The target is a bacterial CENP-V/GFA domain-containing protein: MIGTYDRPALTGGCQCGAIRYEVAGAPHEIYICHCGECRKQSASAFGISVMVRSADVRLVQGKPRRWARGTDSGRTLACFFCVDCGSRVWHGERDRAEEISIKGGSLDEPVDLSDAIHIWTSRKLPGVVIPADARQFPEEPEES

The starting nanobody, numbered sequentially along its chain: EVQLVESGGGLVQAGGSLRLSCVASGIISSTKAKAWYRQPPGNERDWVATILRRNLYYADSVKGRFTVSRDNAKNTLYLQMNSLEPEDTATYYCWDYARKIWGQGTLVTVSS

Computed backbone of the complex, before any changes:
Amino acid sequence: MIGTYDRPALTGGCQCGAIRYEVAGAPHEIYICHCGECRKQSASAFGISVMVRSADVRLVQGKPRRWARGTDSGRTLACFFCVDCGSRVWHGERDRAEEISIKGGSLDEPVDLSDAIHIWTSRKLPGVVIPADARQFPEEPEES
Amino acid sequence: EVQLVESGGGLVQAGGSLRLSCVASGIISSTKAKAWYRQPPGNERDWVATILRRNLYYADSVKGRFTVSRDNAKNTLYLQMNSLEPEDTATYYCWDYARKIWGQGTLVTVSS
């Protein structure tokens, strides 16, 4: 597509550089998920999900591998990663869903987490501190 | 059903200003992101600006010239466009992330 007249708002990719993507748009929501699955996929204290419109995402280089898993809600979650280095880049089907979850650690730009919504805080690791004014939910919030 | 209606477009000379409005006809989220996009003649729809709570995001081509804002009491999203250039000529659309709906668009023509 021709929408590179402007620099993209966000750029990212995997650790080894085989996968590169751009986002010609901005996040419409940022989540920090404390659940066990997000700890495993990030190999870290929590997962960072940067929600963007699928239509704004352009794959510049490479092709991430798809892996799908079931979730506690009974839905299927498609996870995309680099086969060469293992980095997780996003979750969700770009060609089927209106939005996807960019994995925050795969972005080149630092993600501003100050307004992030914390979910699954019932599973938060001891020693992790959530900002006092952050919106947080013991599990998932109801969509409204 | 909720509809978004843009207004404020028109013909303006280069260097001029316009203020676009996008009014929602029903209840929309005040905490989810809202955005402006534009579609230049013969081209794809390009992102312009987004407001997500306290955070404002702009495409590089409009940064410093355009300002996005909202008035939640009036269910209205605004785009203040200053120092307009002919390259800003486009149909401008608002987008509501929560409801996943577009407005119908308002045409801005910037003459040189």

Nothing here was measured; every structure and outcome is a computed prediction.

## Candidate 1: L52F and R53K

The starting design had no reliable pose, so its CDR2 residues Leu52 and Arg53 had no assignable partners. Put simply, L52F with R53K weakened predicted binding. The variant could not be placed either, leaving no contacts to explain why.

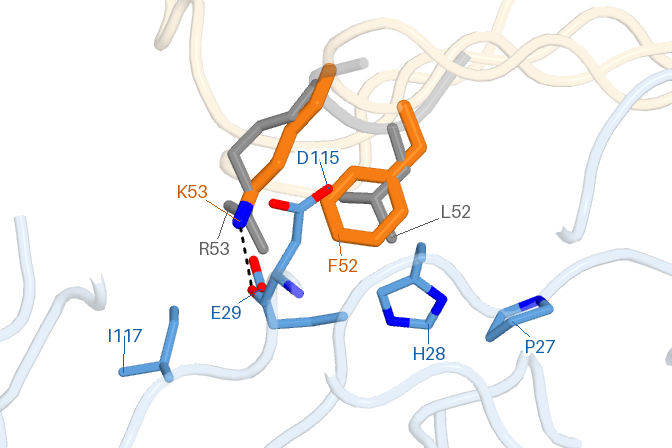
L52F and R53K near target His28, Glu29 and Asp115, with old side chains gray, new ones orange and target residues blue. In every panel, a dashed line is a polar contact in that particular model; a bond that most other predictions lack is treated as absent in the text.

## Candidate 2: K32N and T50M

K32N removed a CDR1 charge, and T50M lengthened a CDR2 side chain. This binder underperformed the working design in modelled binding. Its placement remained uncertain, as did the cause.

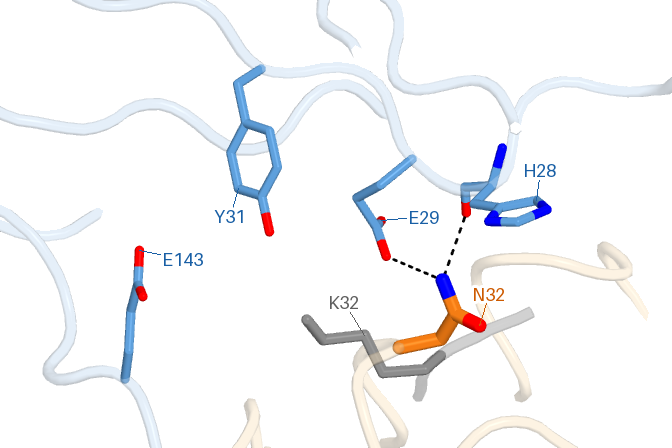
K32N near target His28, Glu29, Tyr31 and Glu143.

## Candidate 3: L52W and Y57G

L52W added a bulky aromatic group to CDR2, while Y57G removed one. Against the working design, predicted binding was judged worse. No dependable interface emerged to interpret.

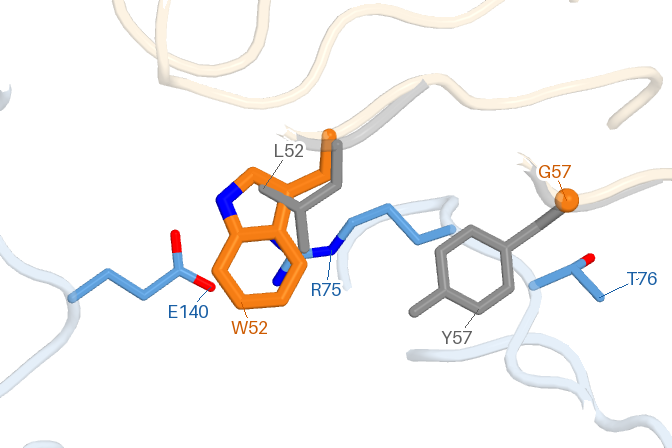
L52W and Y57G near target Arg75, Thr76 and Glu140, with the old binder superposed on the new pose.

## Candidate 4: T50L

T50L replaced the binder's small, polar Thr50 with a larger hydrophobic residue. The nanobody was predicted to stick less tightly. It still lacked a convincing pose, and the starting sequence remained the working design.

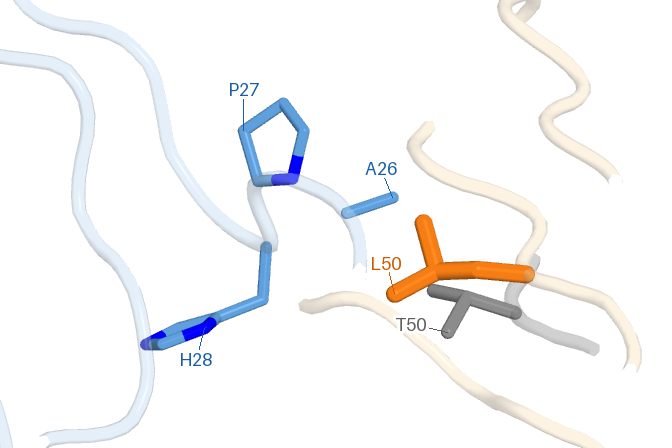
T50L beside target Ala26, Pro27 and His28.

## Candidate 5: N55R

N55R put a long, positive side chain in place of CDR2's Asn55, whose partners were undefined. This binder outperformed the working design in predicted binding and replaced it.

A credible pose appeared, with Arg55 forming salt bridges to target Asp112 and Asp115 and a hydrogen bond to target Ser114. Pairing a guanidinium group with this acidic loop probably helped fix the orientation.

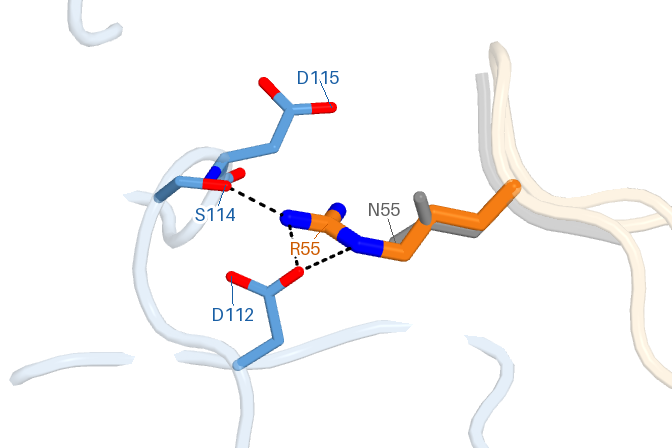
N55R with target Asp112, Ser114 and Asp115.

## Candidate 6: R55G and Y57F

R55G removed that arginine, and Y57F took the hydroxyl from Tyr57, which lay against target Ala26 and Pro27. Computed binding was judged far worse. The pose became uncertain again, plausibly through loss of the salt bridges, although the hydroxyl's role was not isolated.

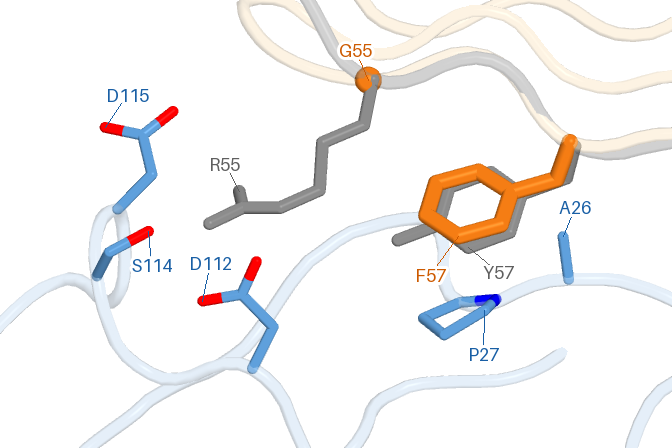
R55G and Y57F overlaid on the earlier pose, with target Ala26, Pro27, Asp112 and Asp115.

## Candidate 7: T50I and R53N

T50I enlarged a residue resting on target Ala26. R53N replaced an arginine that paired with target Glu29 and Asp115 and hydrogen-bonded to the latter's backbone, despite the like charge of target Arg135 nearby. Together they greatly loosened predicted binding. No reliable pose survived; the lost charge pairs are likely culprits, but crowding at position 50 could have contributed.

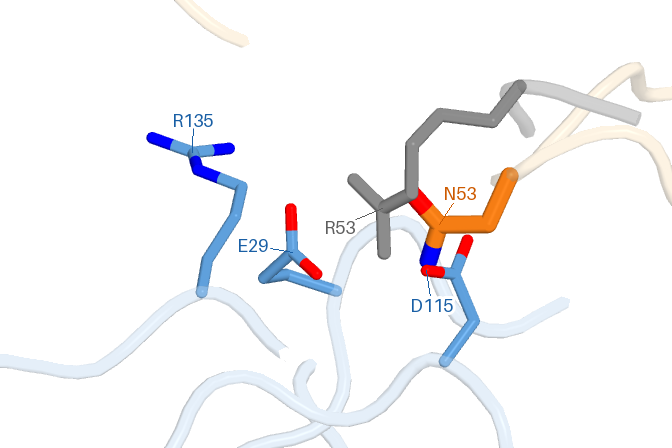
R53N overlaid on the earlier pose, with target Glu29, Asp115 and Arg135.

## Candidate 8: L52I

Binder Leu52 sat against target His28, and L52I moved its branch point toward the backbone. This binder fell far short of the working design in modelled binding and lost its defined pose. Since size and hydrophobicity were essentially preserved, the position appeared sensitive to shape.

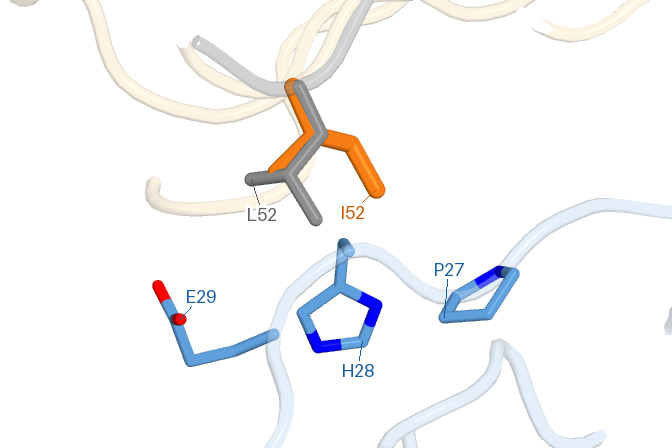
L52I overlaid on the earlier pose, with target Pro27, His28 and Glu29.

## Candidate 9: L52V and K100R

L52V shortened the same leucine, while K100R changed a CDR3 lysine lying against target Glu98. Predicted binding was judged much worse, with no trustworthy placement. Valine is beta-branched like isoleucine, suggesting the same problem, though K100R may have shared responsibility.

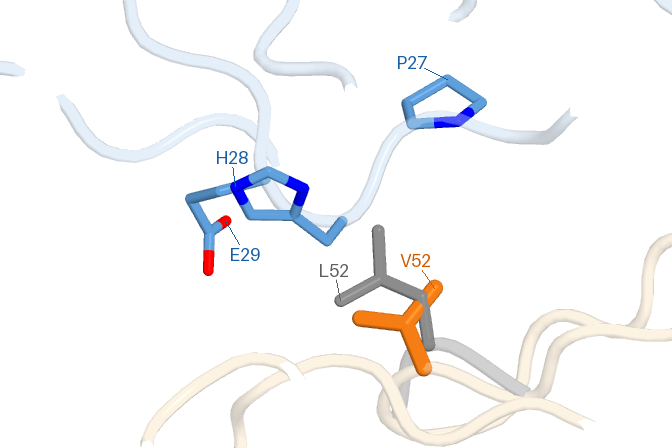
L52V overlaid on the earlier pose, with target Pro27, His28 and Glu29.

## Candidate 10: T31E and R55H

T31E added a negative charge in CDR1, where Thr31 grazed target Glu29 and Arg135. R55H replaced the arginine bonded to target Asp112, Ser114 and Asp115. The pair made the nanobody stick far more tightly in the model, and both were carried forward.

The contacts did not explain this. Glu31 only brushed the same neighbours, and His55 scarcely reached the two aspartates. Glu31 may have been attracted to target Arg135, but neither mutation was tested alone.

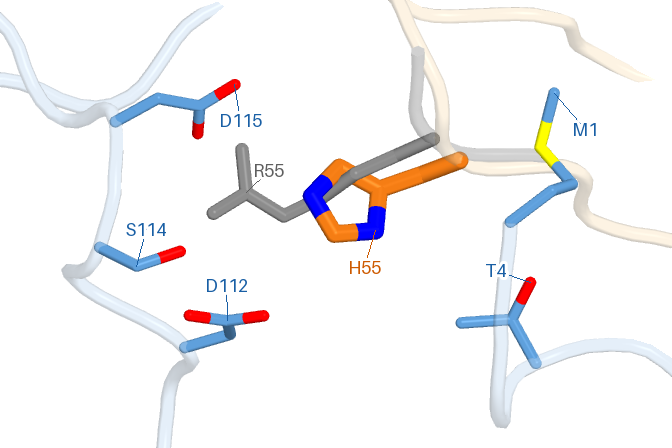
R55H near target Asp112, Ser114 and Asp115.

## Candidate 11: R54N

R54N shortened and neutralized binder Arg54, which hydrogen-bonded to target Ser114. This binder roughly matched the working design in predicted binding and was not kept. Asn54 merely skimmed target Asp115, while binder Arg53 gained packing against target Arg135. The hydrogen bond seemed dispensable, or its loss was offset.

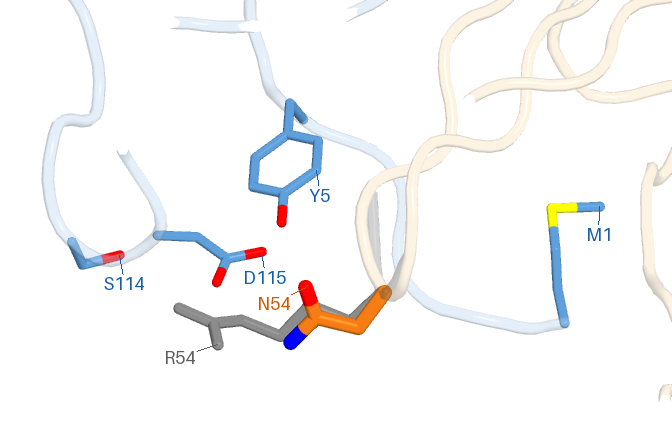
R54N near target Met1, Tyr5, Ser114 and Asp115.

## Candidate 12: R53G

R53G deleted the binder side chain bridging target Glu29 and Asp115. Modelled binding was judged far worse. Gly53 made no lasting contact, and new salt bridges from binder Glu31 to target Arg135 and binder Lys32 to target Glu29 did not compensate. This single mutation suggested that Arg53 anchored the loop, though glycine's flexibility may also have hurt.

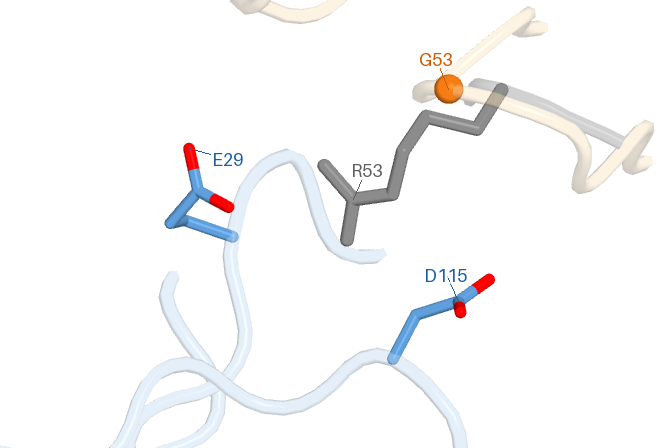
R53G with target Glu29 and Asp115.

## Candidate 13: Y57N

Y57N exchanged the ring covering target Ala26 and Pro27 for a small amide. Put simply, the predicted grip became much weaker. The binder could no longer be placed reliably, probably because asparagine offered too little surface to this nonpolar patch.

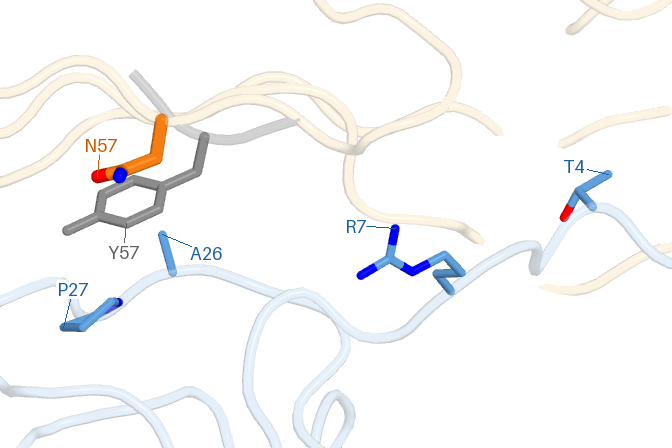
Y57N near target Thr4, Arg7, Ala26 and Pro27.

## Candidate 14: L52I and R53L

L52I reshaped the contact with target His28, and R53L removed the charge facing target Glu29 and Asp115. This binder greatly underperformed the working design in computed binding and had no settled pose. Both mutations plausibly hurt, given the earlier single changes at these positions.

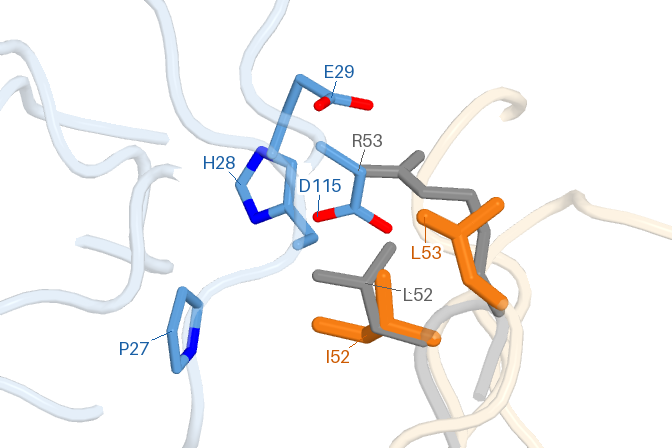
L52I and R53L overlaid on the earlier pose, with target His28, Glu29 and Asp115.

## Candidate 15: L56I

L56I altered a CDR2 leucine with no persistent target contact. Predicted binding was judged about equivalent, so Leu56 stayed. The pose shifted, but Ile56 also found no steady partner, which may explain the tolerance.

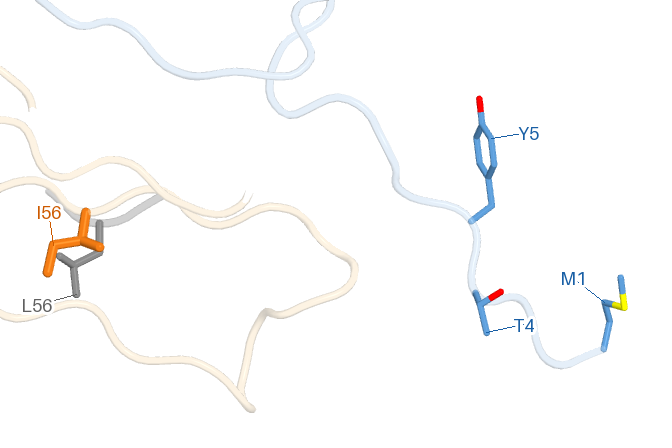
L56I near target Met1, Thr4 and Tyr5.

## Candidate 16: K34H

K34H replaced a CDR1 lysine that made no sustained contact with the target. The nanobody was predicted to hold on more tightly and became the working design.

His34 did not engage the target either, but the pose moved. In the binder's framework, Asp60 gained a salt bridge to target Arg7, and Ser61 a hydrogen bond to target Asp6. The benefit was presumably indirect.

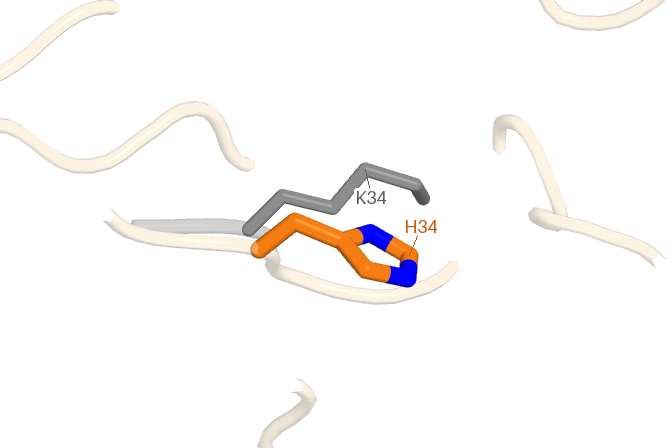
K34H, with no target residue close enough to draw.

## Candidate 17: R54S and H55R

R54S replaced an arginine that by now hydrogen-bonded to target Ser114 and lay against target Asp115 in a salt bridge. H55R restored arginine where histidine only brushed target Asp112 and Asp115. This binder outperformed the working design in predicted binding, and both mutations were kept.

Arg55 packed and formed a salt bridge with target Asp112, and hydrogen-bonded to target Ser114. Ser54 had no stable partner, and binder Tyr37 lost its hydrogen bond to the target's Arg53. The acidic loop was perhaps better served from position 55 in this pose, but the two effects were not separated.

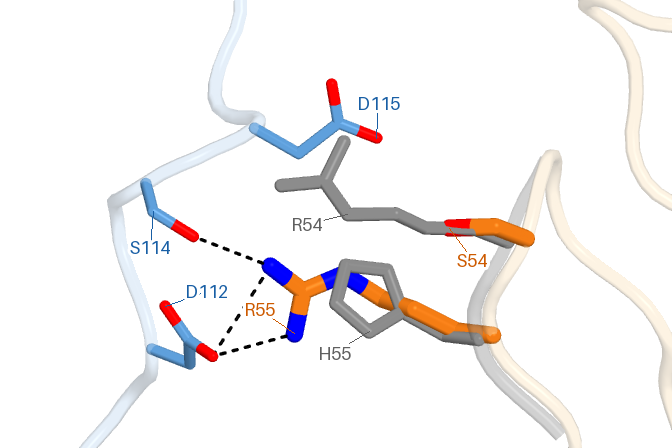
R54S and H55R with target Asp112, Ser114 and Asp115.

## The resulting design

Candidate 17 was the best overall, carrying T31E, K34H, R54S and N55R relative to the start. It had a confidently modelled interface and far better predicted binding than the starting nanobody.

Its sequence: EVQLVESGGGLVQAGGSLRLSCVASGIISSEKAHAWYRQPPGNERDWVATILRSRLYYADSVKGRFTVSRDNAKNTLYLQMNSLEPEDTATYYCWDYARKIWGQGTLVTVSS

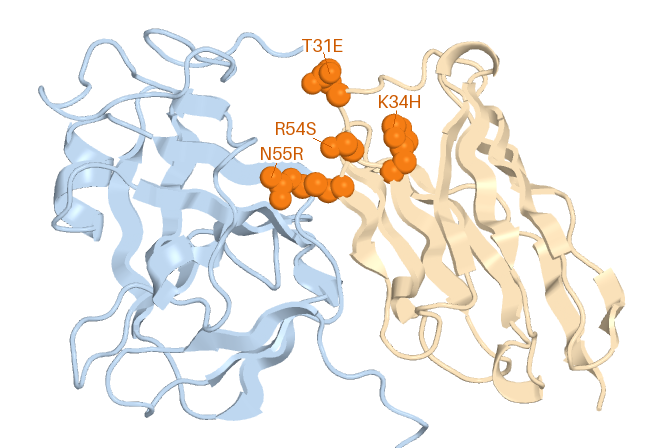
The whole final complex, with the target pale blue, the binder pale orange and side chains differing from the start as orange spheres.

## What this target wants

The predictions favored a CDR2 combining positive charge with close packing. Binder Arg53 joined target Glu29 and Asp115, and every candidate replacing it fared worse. Arginine at binder position 55 suited target Asp112 and Ser114, though histidine also served alongside Glu31, which ultimately paired with target Arg135. For target Ala26, Pro27 and His28, the preferred partners were a small Thr50, an aromatic Tyr57 and specifically leucine at 52.

Around this core, binder Trp47 covered target Ala9 and Ala24 through Ala26, while binder Tyr37, Trp95, Tyr97 and Trp102 surrounded the target's Arg53. These aromatics were never varied, so their importance is inferred from contacts alone. Binder Ser61 and Lys100 added contacts with target Asp6 and Glu98, respectively.

The models left room for change at binder positions 54 and 56, and favored histidine over lysine at 34. They argued against beta-branching at 52, losing the arginine at 53, removing the ring at 57 and, less certainly, adding hydrophobic bulk at 50.